Stepwise mutation of a 65-residue minibinder against an archaeal Smr domain-containing protein

The target was an Smr domain-containing protein from Archaea, possibly one domain of a longer chain. The binder was a helical minibinder.

Target sequence: MRVKKIKTNCGDFLKLDLHFLSVWQAKEKIRQHLKIAKEFRLSGLYLIHGFNNGNKIKTYIRGGSLENSLRDRGIKSNILPVKGNPGTSGILFLPSNEYCLSEI

Starting binder sequence: MILTKKQISEKQHKRGAKILKKLAKSKLSRKEKEKIIEKKKPELFKNLNKSNQENMKIMIQLALQ

Modelled complex:
Amino acid sequence: MRVKKIKTNCGDFLKLDLHFLSVWQAKEKIRQHLKIAKEFRLSGLYLIHGFNNGNKIKTYIRGGSLENSLRDRGIKSNILPVKGNPGTSGILFLPSNEYCLSEI
Amino acid sequence: MILTKKQISEKQHKRGAKILKKLAKSKLSRKEKEKIIEKKKPELFKNLNKSNQENMKIMIQLALQ
């Protein structure tokens, strides 16, 4: 697995490519990488999921299910779009700077 | 206080992350970082459960970037 850190104006993010995964596999990878990002004190995750119609991974990430899971686990974060990239979403750990309230 | 195996693994995971984050911030070359990490591997992986062993491998890759 190729591991990469992405620098943004919102901080450093751990990149996670979720293409070709089942929703179950994507959930497990997100859980694993959230723990790593928290321990490494990164700003969050940079989730590459795609945007084709019927994309179940995008629906999980953007449709409220991931947000509910994070809240249930006590992980304070925002799930945000990435500017100019409809196939990518960010999980931004809180507290964050005020410049990153609506998008990465 | 008596720590569970899970709690011991979590503490070791946090300790390893601090070590690797410090190494990532250093001015050392990739080769120098690799040499230090190879020497430290027994300590980095000590008392880790299987899940945290996999996470430590990922954090090592992050430190070498």
């Amino acid at each position: 697995m190729r591991v990469k850190k992405i620098k943004t104006n919102c901080g450093d993010f751990l990149k996670l490519d979720l293409h070709f995964l089942s929703v179950w596999q994507a959930k497990e990878k997100i859980r694993q990488h959230l723990k790593i990002a928290k321990e490494f004190r990164l700003s969050g995750l940079y989730l590459i999921h795609g945007f084709n119609n019927g994309n179940k991974i995008k629906t999980y990430i953007r449709g409220g299910s991931l947000e509910n899971s994070l809240r249930d686990r006590g992980i304070k974060s925002n799930i945000l779009p990435v500017k100019g990239n409809p196939g990518t979403s960010g999980i931004l750990f809180l507290p964050s700077n005020e410049y990153c309230l609506s998008e990465i | 206080m008596i720590l569970t195996k899970k709690q011991i693994s979590e503490k070791q995971h946090k300790r390893g992350a601090k070590i690797l984050k410090k190494l990532a911030k250093s001015k050392l070359s990739r080769k120098e970082k690799e040499k230090i990490i190879e020497k430290k591997k027994p300590e980095l992986f000590k008392n880790l459960n299987k899940s945290n062993q996999e996470n430590m491998k990922i954090m090592i890759q992050l430190a070498l970037q």

All structures and rankings reported here are computational predictions, taken from a model's score for the interface; nothing was measured.

The modeled site on the target combined a helix (Q32, K35, I36, E39, F40), strand residues K4, K5 and L14, and loop residues M1, R2, V3, R41 and L42. Two features stood out. I36, F40, V3 and L14 offered greasy surface, while K4, K5, K35 and R41 made the surroundings largely positive, with E39 as the acidic exception. The starting binder met this site with helix 1 and helix 3. On helix 1, E10 formed a salt bridge with target K35, H13 and A17 lay against K35 and E39, and L20 and K21 reached F40. On helix 3, N52 and N55 hydrogen-bonded to K35 and Q32, while I58, M59 and L62 covered the greasy patch. Q65, at the binder's C-terminus, hydrogen-bonded to the backbone of V3 and K5.

In each step, mutations were made to the best design so far, called the working design.

1. The first step combined L20E on helix 1 with Q65F at the C-terminus. L20 had rested on target F40, and Q65 had hydrogen-bonded to the backbone of V3 and K5. Our model estimated that L20E/Q65F strongly diminished binding, so the starting binder remained the working design. Neither new side chain could be placed dependably, so the contacts do not explain the drop. One likely factor is that E20 put a charge where a greasy residue had met an aromatic one.

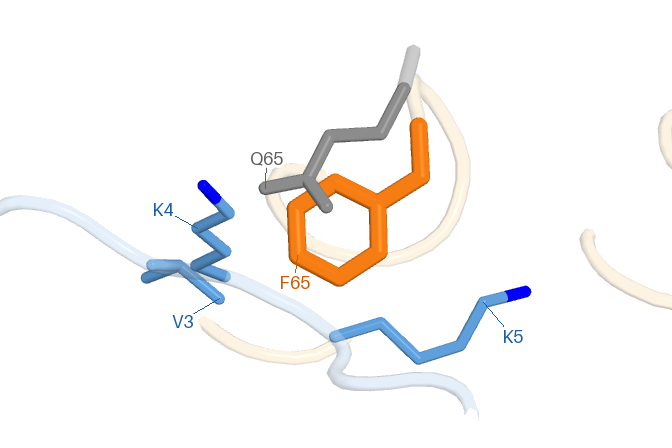
Close-up of Q65F laid onto the earlier design's pose, with the old side chain gray, the new one orange and target residues V3, K4 and K5 blue. Each close-up shows one of several predicted models, with close polar atoms joined by dashes; only those that persist from model to model count as bonds in the text.

2. N52Y on helix 3 was paired with Q65D. N52 had hydrogen-bonded to target K35, and Q65 to the backbone of V3 and K5. Benchmarked against the working design, the N52Y/Q65D variant ranked lower for predicted binding and was not kept. Y52 still hydrogen-bonded to K35 and also lay against it, but D65 reached only the backbone of K5. E10 lost its salt bridge with K35, and L20 its contact with F40. The shorter D65 side chain may explain the lost V3 bond; the two mutations' shares cannot be separated.

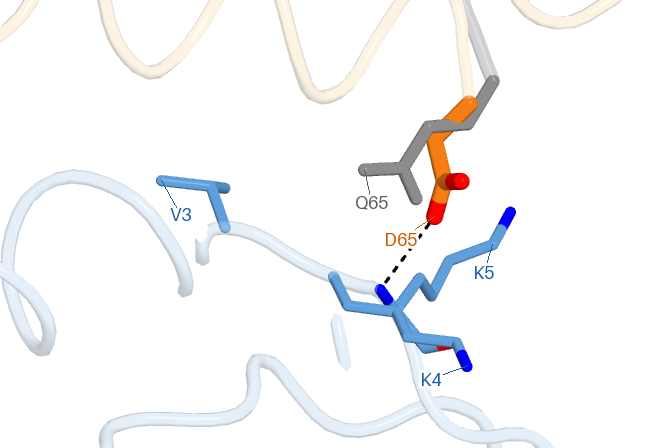
Close-up of Q65D near target residues V3, K4 and K5.

3. E10A was tested alone. E10, on helix 1, had formed a salt bridge with target K35. The predicted effect of E10A on binding was negative, and the working design stayed as it was. A10 made no steady contact with the target. The probable reason is simple: alanine has no charge with which to answer the lysine.

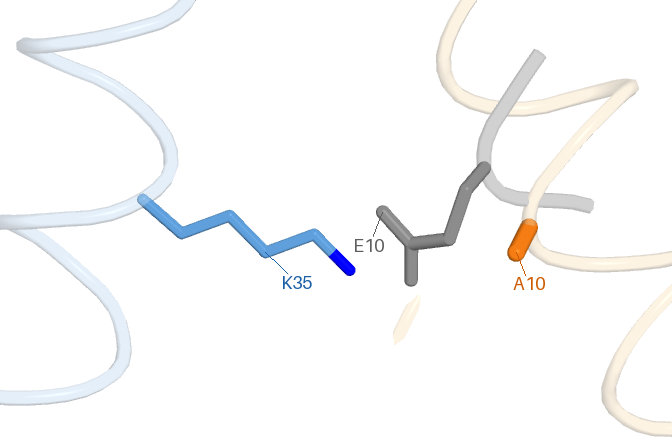
Close-up of E10A beside target residue K35.

4. H13E and A17Y changed two neighboring helix 1 positions. H13 had packed against target K35, and the small A17 against E39. Status of H13E/A17Y: predicted affinity diminished versus the working design, which was retained. E13 gained a salt bridge with K35, but E10 lost its own with the same lysine. Y17 still met E39, K21 formed a salt bridge with E39, and L20 left F40. The new charge pair thus seems to have replaced an old one rather than added to it.

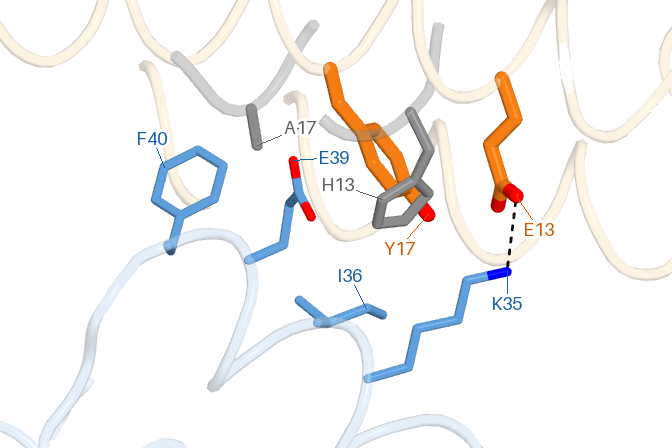
Close-up of A17Y and H13E with target residues K35, I36, E39 and F40.

5. N55K replaced a neutral helix 3 residue that had hydrogen-bonded to target Q32 and packed on I36. The modeled complex suggested that N55K, versus the working design, greatly loosened binding to the target, and it was dropped. K55 still touched Q32 and I36 but sat close to K35, another positive charge. Contacts from H13 and N52 to K35, and from L20 to F40, also disappeared. Repulsion between the two lysines is the likely cause.

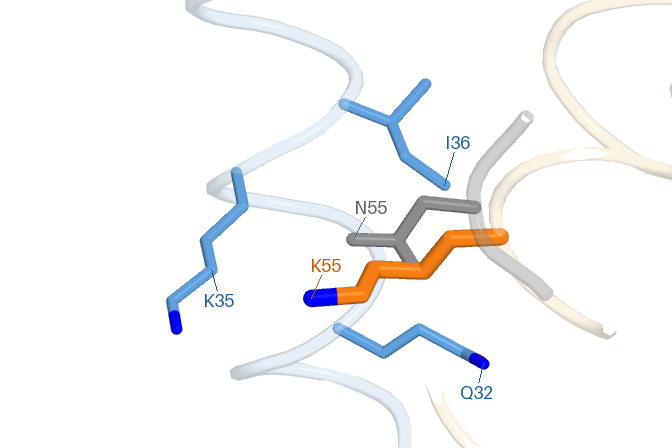
Close-up of N55K with target residues Q32, K35 and I36.

6. K21Y on helix 1 was combined with N55D on helix 3. K21 had lain against target F40 and R41, its positive charge close to that of R41; N55 had contacted Q32 and I36. Our model estimated that K21Y/N55D boosted binding, and the pair became the new working design. Y21 kept both contacts without the like charge, while D55 still packed on I36. An aromatic residue plausibly suits F40 and R41 better than a lysine does, but the pair was tested together, so neither mutation can claim the gain.

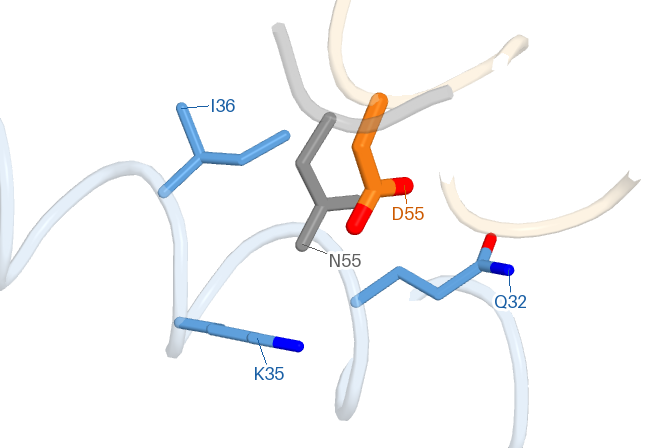
Close-up of N55D with target residues Q32, K35 and I36.

7. Y21F removed only the hydroxyl of the new tyrosine, and S51T changed a helix 3 residue at the edge of the interface. Y21 had packed on target F40 and R41, while S51 made only marginal contact with Q32. Benchmarked against the working design, the Y21F/S51T variant ranked lower for predicted binding and was set aside. F21 kept the same two neighbors, and T51 shifted its slight contact to R31. The contacts do not account for the drop, though losing the polar hydroxyl may have contributed.

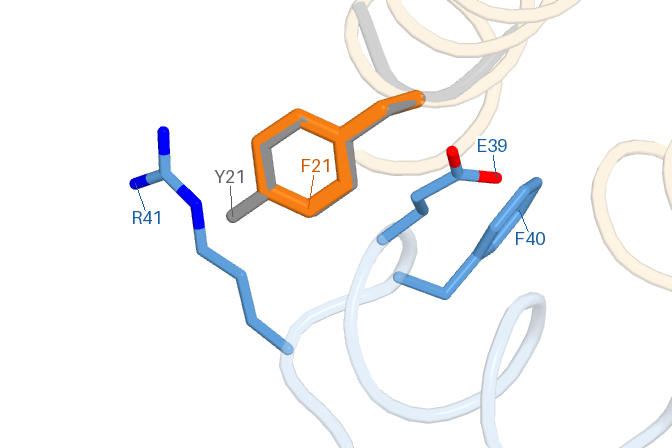
Close-up of Y21F with target residues E39, F40 and R41.

8. A24R on helix 1 was paired with Q65E. A24 had only grazed target F40, while Q65 held the backbone of V3 and K5. The predicted effect of A24R/Q65E on binding was strongly negative, and the working design did not change. E65 gained a salt bridge with K5, and R24 packed on F40 but came close to K5, like charge facing like. Q61 lost its hydrogen bond to the V3 backbone, and L62 its contact with L14. The added salt bridge apparently did not repay these losses.

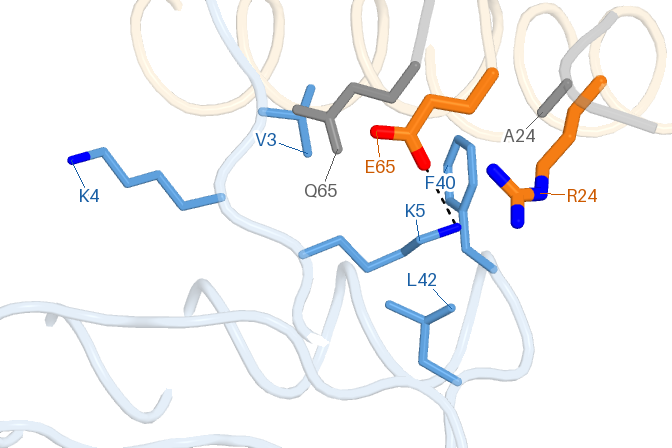
Close-up of Q65E and A24R with target residues V3, K4, K5, F40 and L42.

9. H13R was made alone. In the working design, H13 packed on target K35 and hydrogen-bonded to E39. Status of H13R: predicted affinity improved over the working design, and R13 was carried forward. The arginine still lay against K35, despite sharing its charge, and formed a salt bridge with E39. That firmly positive partner for the site's acidic residue probably outweighed the nearby lysine.

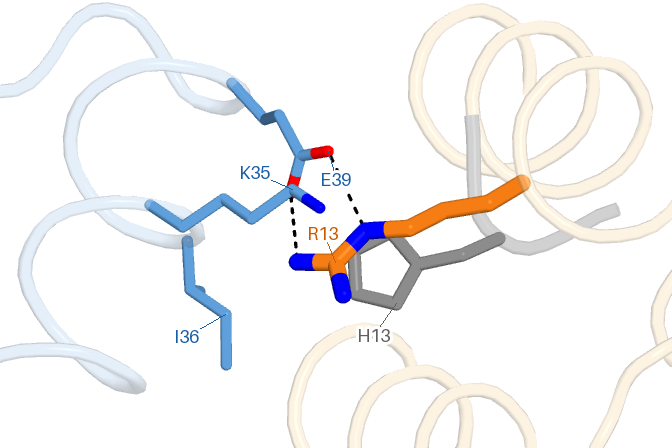
Close-up of H13R with target residues K35, I36 and E39.

10. R13F was joined by M59Y on helix 3. R13 had its salt bridge with target E39, and M59 packed on I36 and F40. The modeled complex suggested that R13F/M59Y, versus the working design, loosened binding to the target by a wide margin, so both were rejected. F13 made no steady contact. Y59 kept its two neighbors and added a hydrogen bond to the I36 backbone, yet L20, D55 and L62 each lost a greasy contact. Phenylalanine's inability to pair with E39 is one likely contributor.

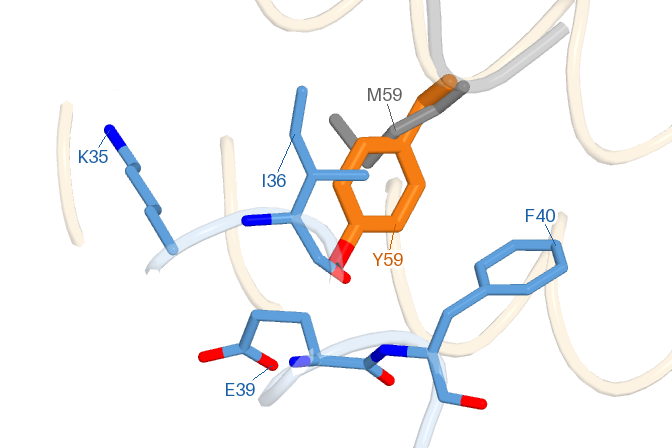
Close-up of M59Y with target residues K35, I36, E39 and F40.

11. E10Y and D55M removed an acid from each helix. E10 had paired with target K35, while D55 hydrogen-bonded to Q32 and packed on I36. Our model estimated that E10Y/D55M did not appreciably change binding, and the working design was kept. Y10 found no steady contact, but M55 spread over Q32, K35 and I36, and the binder's K14 formed a salt bridge with E39. These gains may have offset the lost polar contacts.

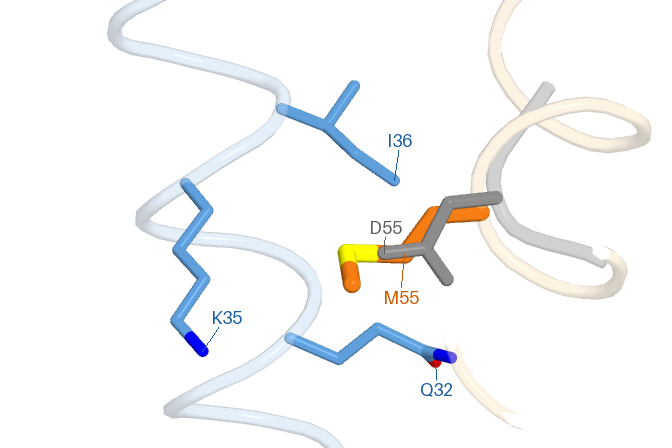
Close-up of D55M with target residues Q32, K35 and I36.

12. I58R placed a charged residue in the middle of helix 3's greasy face, where I58 had packed on target V3 and I36. Benchmarked against the working design, the I58R variant ranked lower for predicted binding and was discarded. R58 still touched V3 and I36, but its charge lay close to that of K29, and D55 lost its hydrogen bond to Q32. A positive side chain probably fits poorly between greasy neighbors and a lysine.

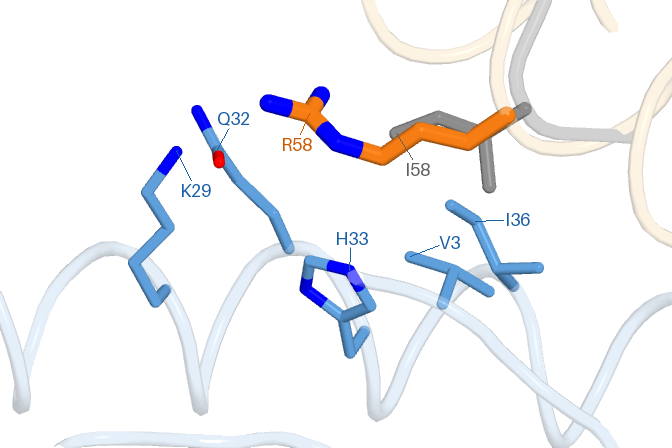
Close-up of I58R with target residues V3, K29, Q32, H33 and I36.

13. A17M enlarged a small helix 1 residue that touched target E39, and L20Q made its neighbor on F40 polar. The predicted effect of A17M/L20Q on binding was strongly negative, leaving the working design in place. M17 reached K35, I36 and E39, and Q20 still met F40, but the whole binder shifted. E10 exchanged its salt bridge with K35 for a hydrogen bond to Q32, and R13 moved off K35. The bulkier M17 may have helped push the helix out of place, though L20Q could also be responsible.

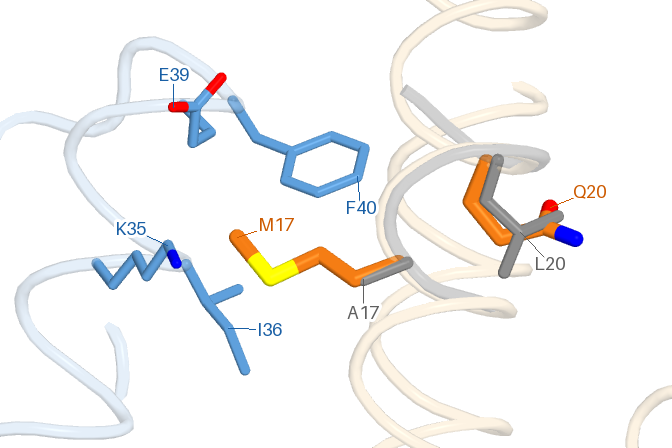
Close-up of A17M and L20Q, the old binder laid onto the new pose, with target residues K35, I36, E39 and F40.

14. R13K kept the positive charge at position 13, while A17H again enlarged position 17. R13 had paired with target E39, which A17 also touched. Status of R13K/A17H: predicted affinity diminished versus the working design, which stood. The binder shifted again. K13 hydrogen-bonded to Q32 instead of pairing with E39, and H17 took up a hydrogen bond to E39 along with contacts to K35, I36 and F40. E10 lost its salt bridge, and L20 and Y21 both left F40. The larger side chain at position 17 may have forced the shift, but R13K was changed too.

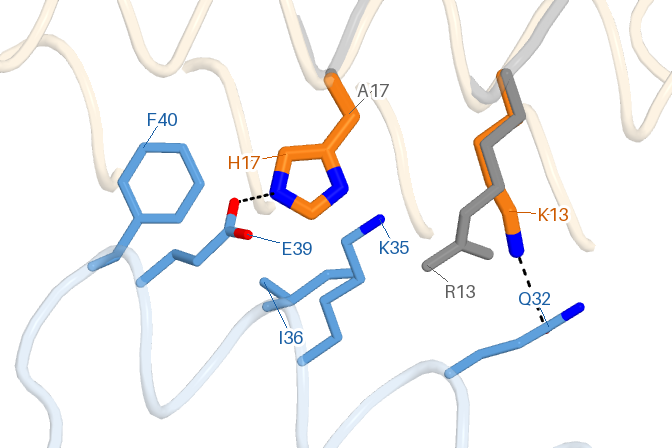
Close-up of A17H and R13K, the old binder laid onto the new pose, with target residues Q32, K35, I36, E39 and F40.

15. M59F and L62H altered two greasy helix 3 positions. M59 had covered target I36 and F40, and L62 had covered V3, L14 and F40. The modeled complex suggested that M59F/L62H, versus the working design, bound the target far more loosely, and neither mutation was kept. Neither new residue was placed reliably, so no contact-level explanation is available. The polar histidine is a plausible liability in a greasy pocket.

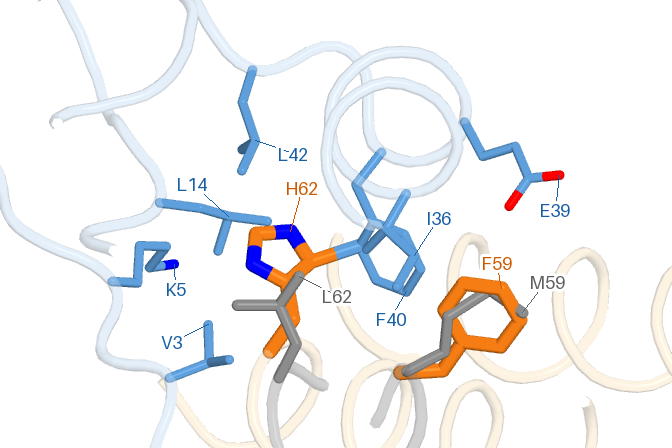
Close-up of L62H and M59F with target residues V3, K5, L14, I36, E39, F40 and L42.

16. Q61M was a single change on helix 3. Q61 had hydrogen-bonded to the backbone of target V3 and packed on its side chain. Our model estimated that Q61M left binding about the same, and the working design was retained. M61 still packed on V3 but lost the hydrogen bond, and L20 no longer met F40. Added greasy surface against V3 may have made up for the missing bond.

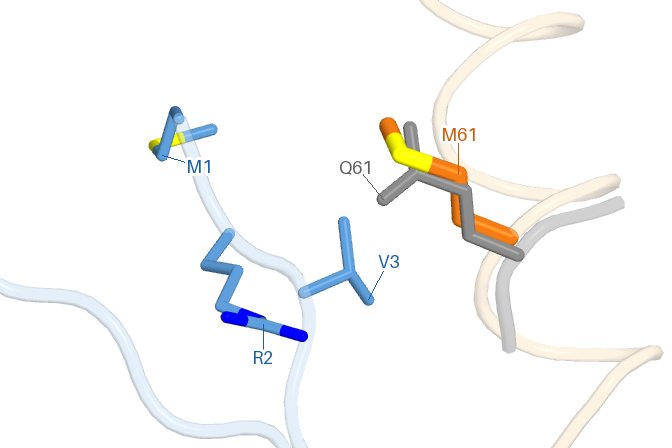
Close-up of Q61M with target residues M1, R2 and V3.

17. L20N and Y21F changed adjacent helix 1 residues. L20 had packed on target F40, and Y21 on F40 and R41. Benchmarked against the working design, the L20N/Y21F variant ranked far lower for predicted binding and was dropped. The binder adopted a different pose, in which N20 touched F40 and hydrogen-bonded to the E39 backbone while F21 had no steady contact. Exchanging a greasy leucine for polar asparagine probably weakened the anchor on F40, though the pair cannot be untangled.

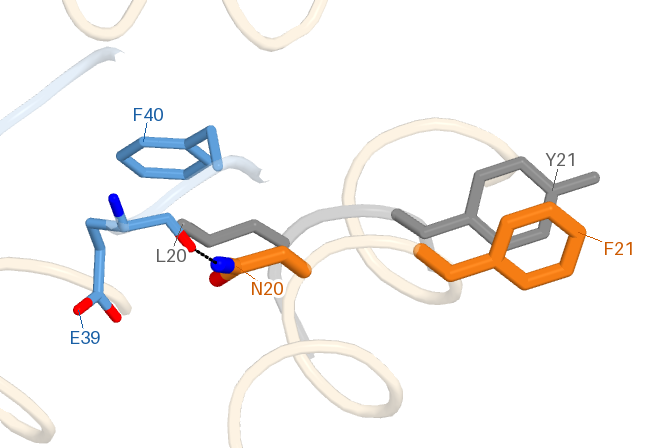
Close-up of L20N and Y21F, the old binder laid onto the new pose, with target residues E39 and F40.

18. D55K reversed the charge at position 55, and Q65E added an acid at the C-terminus. D55 had hydrogen-bonded to target Q32 and packed on I36; Q65 had held the backbone of V3 and K5. The predicted effect of D55K/Q65E on binding was strongly negative, and the working design remained unchanged. K55 spread over Q32, K35 and I36 with its charge close to K35, E65 merely packed on K4, and E10 lost its salt bridge. Lysine repulsion is again a likely contributor, consistent with N55K tested alone.

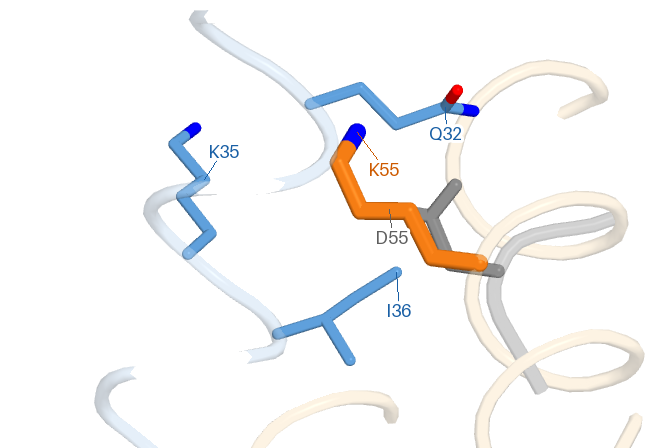
Close-up of D55K with target residues Q32, K35 and I36.

The best design overall was therefore the one reached at step 9, carrying H13R, K21Y and N55D. It was predicted to bind far better than the starting binder, with a confidently modeled interface.

Final binder sequence: MILTKKQISEKQRKRGAKILYKLAKSKLSRKEKEKIIEKKKPELFKNLNKSNQEDMKIMIQLALQ

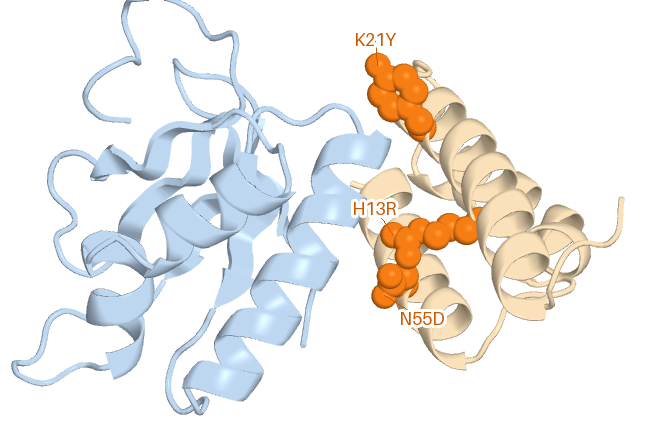
The whole final complex, with the target pale blue, the binder pale orange and the side chains that differ from the start shown as orange spheres.

Taken together, the predictions favor a binder that covers the target's greasy patch and matches the charges around it. L20, I58, M59 and L62 carry the greasy contacts with F40, I36, V3 and L14. I58R ranked lower by itself, and every polar or charged replacement of L20 came in a variant that ranked far lower, though always with a partner mutation. Changes at M59 and L62 also fared badly, but only in combination.

Charge needs placing residue by residue. Position 13 favors arginine, which can pair with E39, and position 10 favors glutamate opposite K35, although E10Y was tolerated alongside D55M. Position 55 should not be lysine, so close to K35; aspartate belongs to the best design, and methionine was tolerated in that same pair. Position 21 appears to favor tyrosine against F40 and R41, with phenylalanine appearing only in lower-ranked pairs.

Position 17 is best kept small, since tyrosine, methionine and histidine all appeared in weaker variants, again never alone. Glutamine at position 65 looks worth keeping for its hold on the V3 and K5 backbone: phenylalanine, aspartate and glutamate there all accompanied losses, even when glutamate gained a salt bridge. Position 61 is more forgiving, accepting glutamine or methionine about equally.